# Tuning an antibody Fv against a Solimonas DUF1508 protein

How can a binder cover a surface where oily rings sit among charges and hydrogen-bonding groups? This site on a DUF1508 domain-containing protein from Solimonas posed that problem: burying hydrocarbon generally helps binding, but polar groups buried alongside it need partners to replace water. All structures and outcomes here were computed, and none was measured in the laboratory.

Target: MAKANYFIRVIHKGREKDYFDFWRRNSTTNAAGEQLNADLVGFEVTQSGNDADDAIASVRRKHAGLQIDTQSVRVDEAA

Starting design: VH: QITLKESGPTLVKPTQTLTLTCTFSGFSLDTEGTNISWIRQPPGKALEWLALIFWDDDKSNNPSLKSRLTVTKDTSKNQVVLTMTNMDPVDTATYYCARSFGSISLSYWGQGTLVTVSS VL: DIQMTQSPSSLSTSVGDRVTITCRASQGVLFAVAWYQQKPGKAPKLLIYEATNLLSGVASRFSGSGSGTDFTFTISSLQPEDVATYFCQQEFNKHWTFGQGTKLEIK

In silico complex, binder last:
Amino acid sequence: MAKANYFIRVIHKGREKDYFDFWRRNSTTNAAGEQLNADLVGFEVTQSGNDADDAIASVRRKHAGLQIDTQSVRVDEAA
Amino acid sequence: QITLKESGPTLVKPTQTLTLTCTFSGFSLDTEGTNISWIRQPPGKALEWLALIFWDDDKSNNPSLKSRLTVTKDTSKNQVVLTMTNMDPVDTATYYCARSFGSISLSYWGQGTLVTVSS
Amino acid sequence: DIQMTQSPSSLSTSVGDRVTITCRASQGVLFAVAWYQQKPGKAPKLLIYEATNLLSGVASRFSGSGSGTDFTFTISSLQPEDVATYFCQQEFNKHWTFGQGTKLEIK
């Protein structure tokens, strides 16, 4: 099975609630009044894999200790 | 006092389109952090989330129902409207609208309305 | 979709007993789990949000714990008024899902 590239969001350590609030609740600020944006709460990687689960497993290994947003995963169709 | 109430037909024939209105008071849907959801429950069965509309007009529909669902809001009337096409007897359920705010989940619910789909 | 699997499906126990209901997510949902109580003929009532936070006005005998995929709802000492069906719900994504429910009864 040919490998594909996947876009996967990784959550910054300590930003799990902010990430959830920003991406899932459409919040623009957190409880401390800090303005939220995509780069503050996490980052996106491109990862090769046989399928989405394989790509996620690779990202987990590369970013040990960080949480992965498994619902962010999408196939890179630019090829 | 926050209240929500579902209104619409209680009996619908198969293939017809269901339109339900959630009329609420005590809050504005334009307030940041506010969401309205539609949830249904077949008699004696589990809750099933249907759709979500955010204060900023972002929306999400249950993917298992595909394009059957449309949710819209009218902030000036304090209403959210659910439209569900191609009704089938399996869609017989009590339909609820409910509100969440910020980090708090669905803490305010309407009383629900039973919709029966039958010939 | 993220599946939420509750266990047990039903439970019958005695007043004063400790009740434990579990909910397992098919993939990680961080802390994004809520627990609801539903009595016959009534709308659900939110008890716990973000896995562990007790909603204001909810009795202290109710609690929640867990993160990731495994979540637990506990009633420390069952009271007669706690007879209901209990649901977990994930809100980690915008395609919310409920568990199938746990019917709690008193012997």
């Amino acid at each position: 099975m040919a490998k594909a590239n996947y876009f996967i969001r990784v959550i910054h350590k300590g930003r799990e609630k902010d990430y959830f609030d920003f991406w899932r609740r459409n919040s623009t600020t957190n409880a401390a009044g800090e303005q939220l944006n995509a780069d503050l709460v996490g980052f996106e990687v491109t990862q090769s894999g046989n399928d989405a689960d394989d790509a996620i497993a690779s990202v987990r290994r590369k970013h040990a200790g960080l949480q992965i947003d498994t619902q962010s995963v999408r196939v890179d169709e630019a090829a | 006092q926050i209240t929500l109430k579902e209104s619409g037909p209680t009996l619908v024939k198969p293939t017809q389109t269901l339109t339900l209105t959630c009329t609420f008071s005590g809050f504005s849907l334009d307030t940041e952090g506010t969401n309205i959801s539609w949830i249904r429950q077949p008699p004696g069965k589990a809750l099933e989330w249907l759709a979500l509309i955010f204060w900023d007009d972002d929306k999400s529909n249950n993917p298992s129902l595909k394009s059957r669902l449309t949710v819209t809001k009218d902030t000036s009337k304090n209403q959210v409207v659910l439209t569900m096409t191609n009704m089938d007897p399996v869609d017989t359920a009590t339909y609820y609208c409910a509100r969440s705010f910020g980090s708090i989940s669905l803490s305010y619910w309407g009383q629900g309305t039973l919709v029966t789909v039958s010939s | 979709d993220i599946q939420m699997t509750q266990s047990p499906s039903s439970l019958s126990t005695s007043v004063g007993d400790r009740v434990t209901i579990t909910c397992r997510a098919s993939q990680g949902v961080l802390f994004a789990v809520a627990w609801y109580q539903q009595k016959p003929g009534k709308a659900p009532k939110l008890l716990i949000y973000e896995a562990t936070n007790l909603l204001s006005g909810v009795a202290s005998r109710f609690s929640g714990s867990g993160s990731g995929t495994d979540f637990t709802f506990t009633i420390s000492s069952l009271q007669p008024e706690d007879v209901a069906t209990y649901f977990c719900q994930q809100e980690f994504n915008k395609h919310w899902t409920f568990g199938q429910g746990t019917k709690l009864e008193i012997k």

Binder residues carry H: for the heavy chain or L: for the light chain, and target residues have no prefix. Numbering is sequential along each chain, without an antibody scheme.

In the starting model, the heavy chain faced helical R25 and the loop residues N26 and T28. The light chain covered the helix around F20 and reached Q67, T70 and Q71. Each round was built on the best design so far, called the baseline, and compared with it.

## Round 1: H:E32Y and L:N93Q

With H:E32Y and L:N93Q, the design was predicted to bind worse. H:E32 had hydrogen-bonded to T28, and L:N93 to Q71. The variant could not be placed reliably, so its contacts offered no explanation, and neither swap was kept.

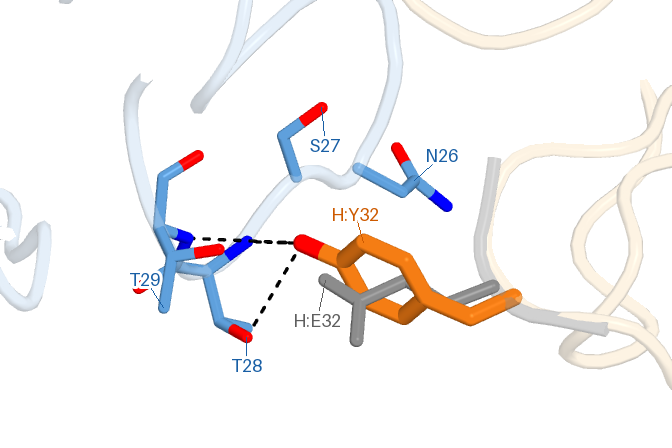
H:E32Y near N26, S27, T28 and T29, with the old side chain gray, the new one orange and target residues blue. Here and below, any dashes link polar atoms that lie close in one sampled model; the text counts only contacts that most of the models share.

## Round 2: L:F92W

L:F92W made the modelled interaction far stronger. In CDR-L3, phenylalanine had rested against F20 and Q71. Tryptophan kept F20 and the backbone hydrogen bond to R24, but traded Q71 for I11, Y19 and D69.

The larger ring probably filled this mostly hydrophobic patch better, outweighing the loss of bonds from H:S103 and L:E50 to R25. This variant became the baseline.

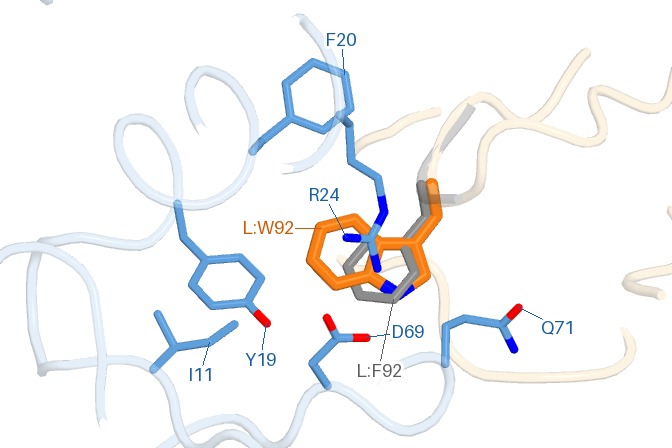
L:F92W among I11, Y19, F20, R24, D69 and Q71.

## Round 3: H:S103N

The calculation disfavored H:S103N, and serine stayed. Both residues at this CDR-H3 position only grazed D21 and R25, so the contacts did not explain the decline.

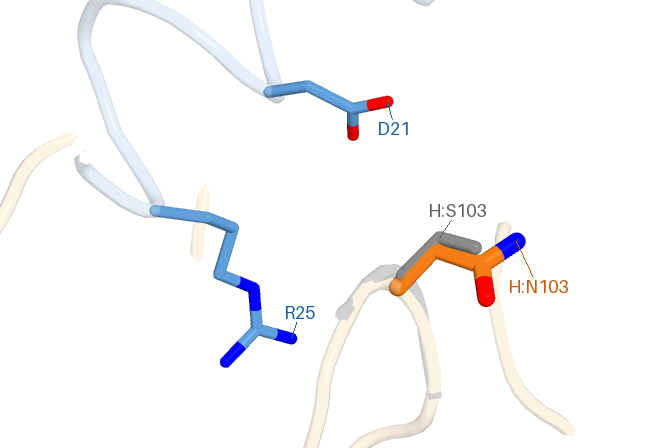
H:S103N beside D21 and R25.

## Round 4: L:N93L

L:N93L was predicted to bind far more weakly and was dropped. Asparagine in CDR-L3 had lain against Q71 and hydrogen-bonded to it. Leucine may have suited this polar spot poorly, though the model gave no dependable arrangement to inspect.

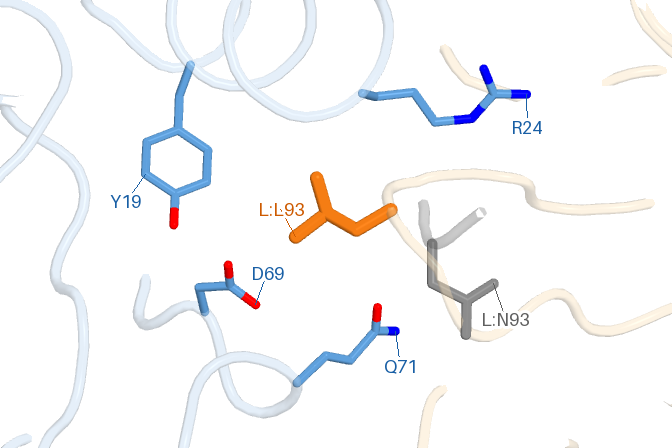
L:N93L with Y19, R24, D69 and Q71.

## Round 5: H:W55H and L:N93T

Together, H:W55H and L:N93T were predicted to bind better. In CDR-H2, tryptophan had only brushed R25 and N26, whereas the smaller histidine settled against N26. L:T93 stayed against Q71 without the hydrogen bond, and framework residue L:I2 lost its Q71 contact.

A closer fit at N26 may have helped, but this round could not separate the swaps. Both entered the baseline.

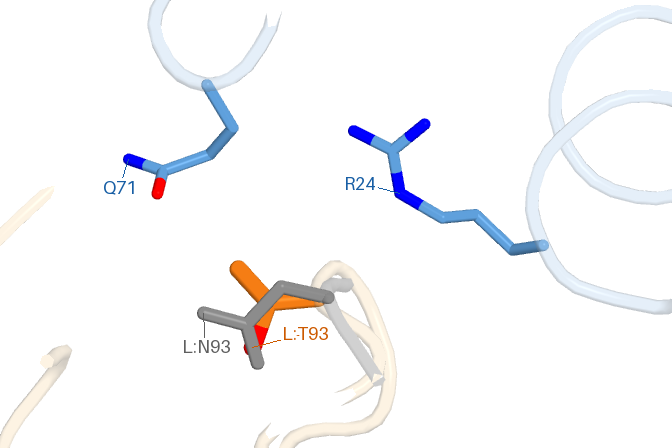
L:N93T beside R24 and Q71.

## Round 6: H:F54Y and L:F31W

The modelled interaction became far weaker with H:F54Y and L:F31W. The tyrosine in CDR-H2 retained R25 and N26 and added contact with R24, including a hydrogen bond to its backbone. The tryptophan in CDR-L1 retained K17 and F20 but lost E16. Either larger ring might have fitted poorly despite the extra bond, and both phenylalanines stayed.

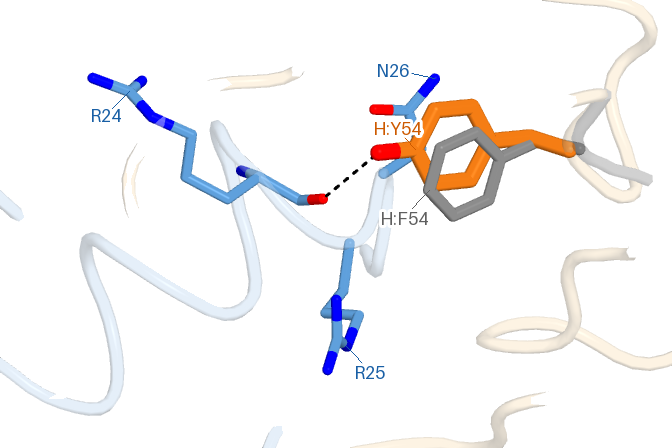
H:F54Y with R24, R25 and N26.

## Round 7: L:W92Y

L:W92Y left the design far less likely to bind, by the model. Tyrosine touched F20 and Q71 and formed hydrogen bonds with D69 and T70, but gave up I11 and Y19. Polar bonds apparently could not replace that hydrophobic coverage, which phenylalanine had also lacked. Tryptophan remained.

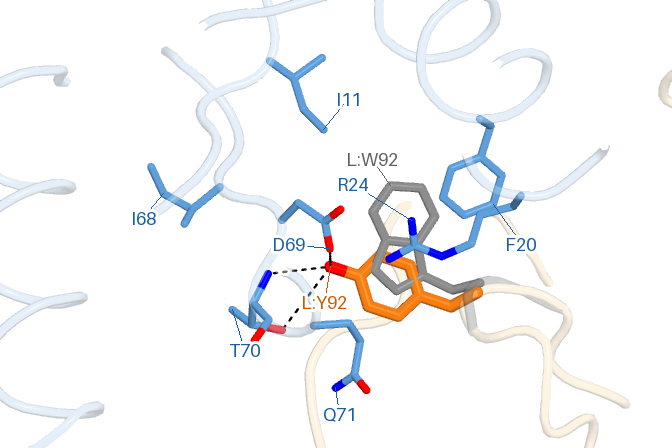
L:W92Y among I11, F20, R24, D69, T70 and Q71.

## Round 8: L:L30E

L:L30E was strongly disfavored by the calculation and was set aside. Leucine in CDR-L1 had spanned E16 and Q67. Glutamate reached only Q67, and L:W92 lost contact with D69. A negative charge near E16 was a plausible cause.

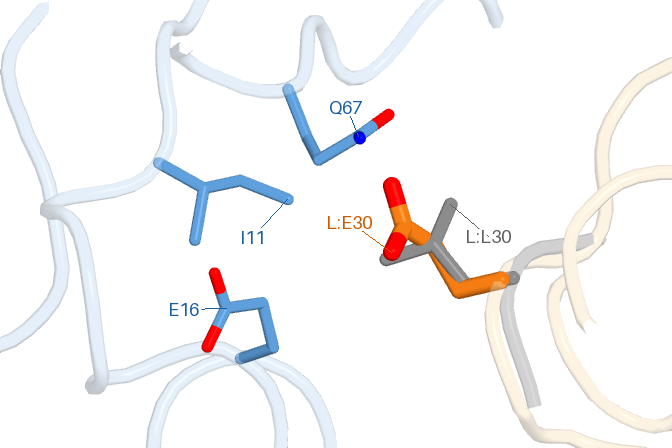
L:L30E near I11, E16 and Q67.

## Round 9: H:I104E and L:A32L

The variant with H:I104E and L:A32L was predicted to bind far worse. In CDR-H3, H:I104 had skimmed R25, while glutamate found no lasting partner. L:L32 touched F20 as alanine had, but L:F31 lost F20, L:W92 lost I11, and L:Q27 lost its bond to Q71.

A regained salt bridge from L:E50 to R25 did not compensate. The pattern suggested crowding around F20, although the pairing left the cause open. Neither swap was retained.

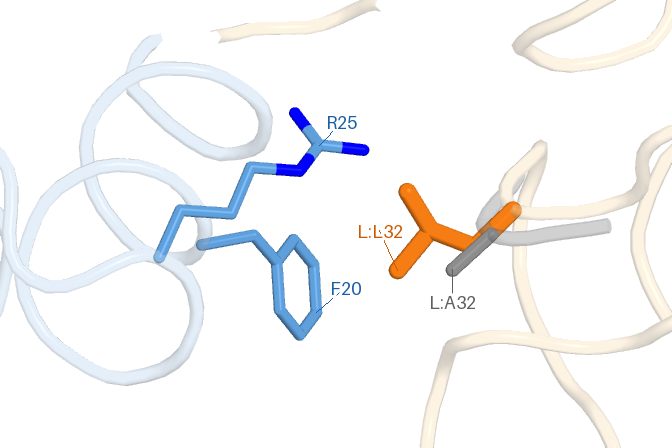
L:A32L beside F20 and R25.

## Round 10: L:L30D

With L:L30D, predicted binding was much weaker. Aspartate kept E16 but lost Q67, and L:W92 again parted from D69. Acids of both lengths had now fared badly, pointing to charge or lost hydrophobic surface as the likely trouble. Leucine stayed.

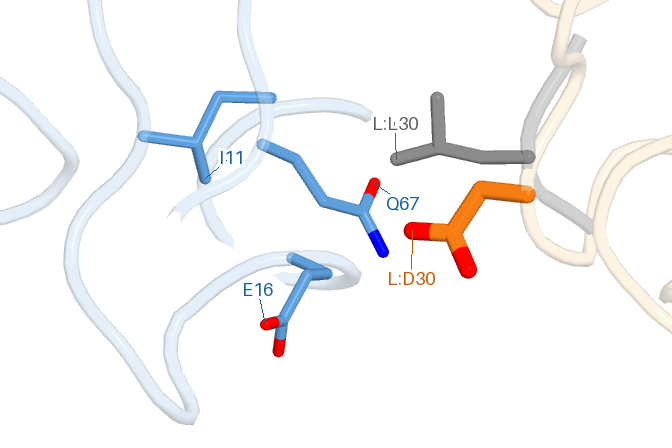
L:L30D near I11, E16 and Q67.

## Round 11: H:E32A and L:F31Y

By the model, H:E32A with L:F31Y was less likely to bind. Alanine in CDR-H1 still touched T28 but lost glutamate's contact with S27 and hydrogen bonds to T28 and T29. Tyrosine bonded to the backbones of E16 and K17 but left F20, while L:W92 lost I11.

Either set of losses could have outweighed the gains, which included backbone bonds from H:G33 to N26 and H:I104 to R25. The baseline stood.

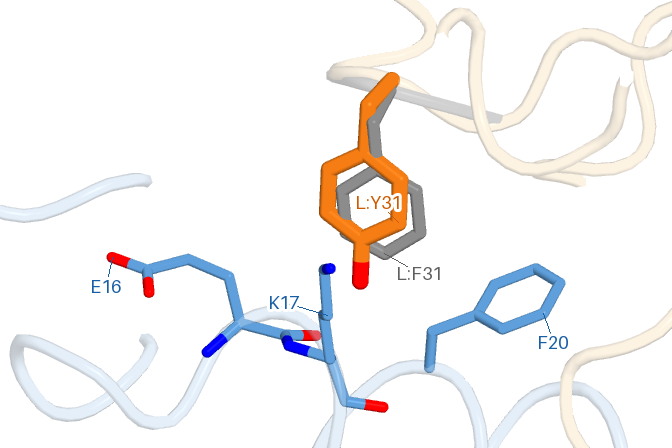
L:F31Y with E16, K17 and F20.

## Round 12: H:I36V and L:T93N

H:I36V and L:T93N left predicted binding about the same, and neither was adopted. Neither H:I36 nor its replacement engaged the target steadily. Asparagine restored the hydrogen bond to Q71, and L:I2 touched Q71 again. Unless the swaps offset each other, asparagine and threonine served similarly, hinting that H:W55H had mattered more in round 5.

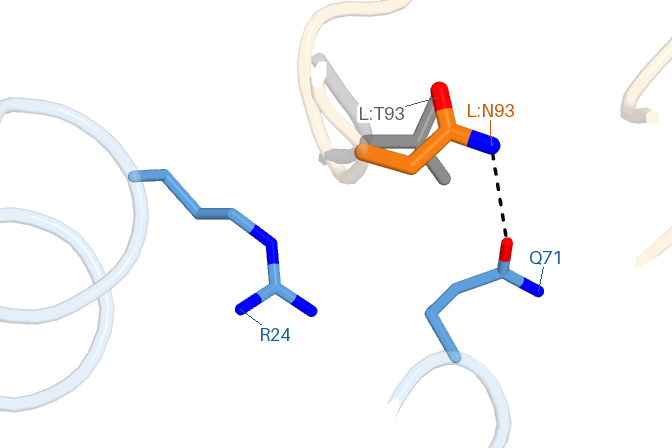
L:T93N beside R24 and Q71.

## Round 13: H:G33L and L:F31L

Combining H:G33L and L:F31L weakened the modelled interaction greatly. In CDR-H1, leucine leaned on S27, which glycine had scarcely reached. In CDR-L1, leucine held none of the ring's contacts with E16, K17 and F20.

Elsewhere, H:H55 bonded to the N26 backbone and L:E91 met F20, while H:D56 no longer lay against N26. The missing ring or the added bulk in CDR-H1 could have been responsible, and both swaps were discarded.

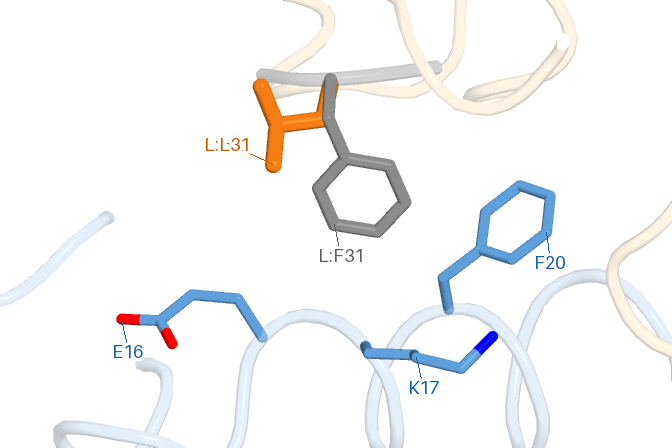
L:F31L with E16, K17 and F20.

## Round 14: H:D58K

H:D58K was predicted to bind far worse, so aspartate remained. This CDR-H2 residue had hydrogen-bonded to N26, which lysine hardly reached. L:K94 also lost its bond to N26 and its contact with R24. Repulsion between the two lysines may have spread the damage across chains.

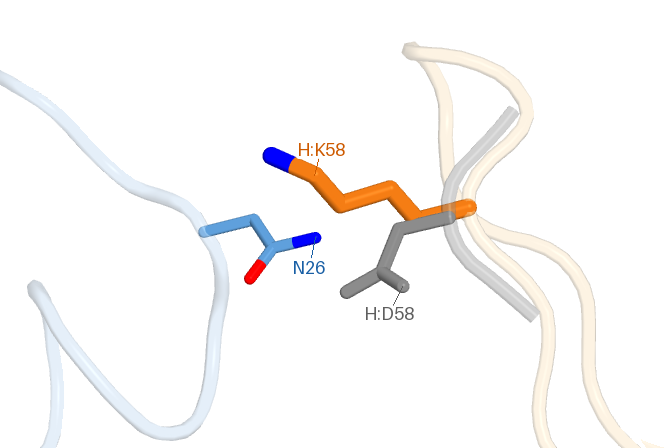
H:D58K beside N26.

## Round 15: H:N35R

The design carrying H:N35R was predicted to bind more tightly and became the baseline. Asparagine in CDR-H1 had made no stable target contact, whereas arginine lay against R25 despite their shared positive charge. H:S103 regained its backbone bond to R25, L:Q27 bonded to T70 and L:I2 met Q71, although H:E32 lost S27.

Arginines can stack their flat ends, particularly with acidic residues nearby. Such packing may have outweighed the repulsion.

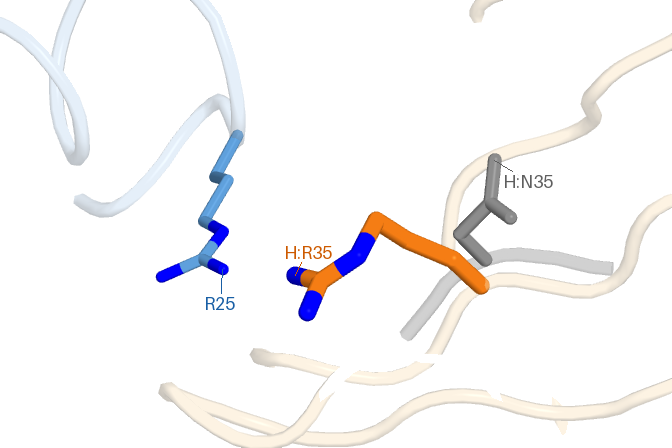
H:N35R beside R25.

## Round 16: H:I104E

H:I104E alone made little difference to predicted binding and was not kept. Isoleucine had no persistent target contact, and glutamate only grazed R25. This made L:A32L the likelier cause of the decline in round 9, though the baseline had since changed.

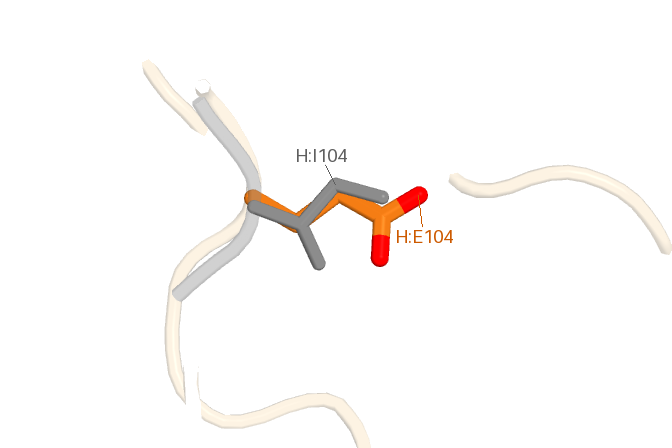
H:I104E, with no target residue close enough to draw.

## The final design

The best design carried L:F92W, H:W55H, L:N93T and H:N35R. It was predicted to bind far better than the start, with a confidently modelled interface.

Final design: VH: QITLKESGPTLVKPTQTLTLTCTFSGFSLDTEGTRISWIRQPPGKALEWLALIFHDDDKSNNPSLKSRLTVTKDTSKNQVVLTMTNMDPVDTATYYCARSFGSISLSYWGQGTLVTVSS VL: DIQMTQSPSSLSTSVGDRVTITCRASQGVLFAVAWYQQKPGKAPKLLIYEATNLLSGVASRFSGSGSGTDFTFTISSLQPEDVATYFCQQEWTKHWTFGQGTKLEIK

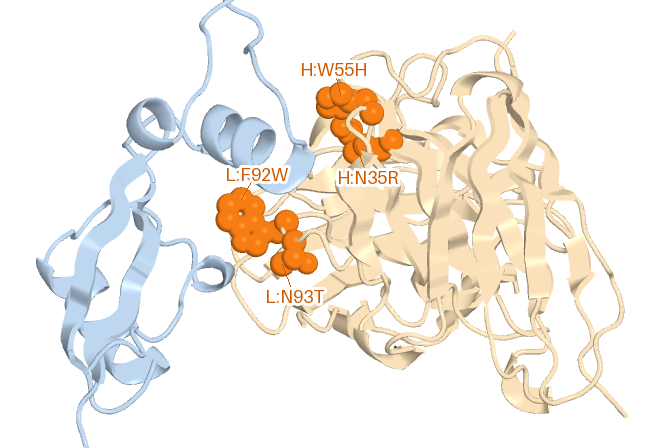
The final complex, with the target pale blue, the binder pale orange and side chains that differ from the start as orange spheres.

## What the predictions favored

On the light chain, the predictions favored hydrophobic coverage, above all L:W92 across I11, Y19 and F20. Around it, the best design kept nonpolar L:L30, aromatic L:F31 and small L:A32, though the latter two were changed only in paired swaps. Beside Q71, a compact polar residue such as L:T93 or L:N93 appeared suitable.

On the heavy chain, they favored long H:R35 against R25 and acidic H:D58 bonded to N26. H:H55, H:D56 and L:K94 also surrounded N26, while H:F54 met R25 and H:E32 bonded to T28, but their individual contributions were not isolated.

By these calculations, the changes to avoid were smaller rings in place of L:W92, acids in place of L:L30, and the swaps L:N93L, H:D58K and H:S103N. Extra hydrogen bonds did not rescue variants that lost aromatic contact around I11 and F20.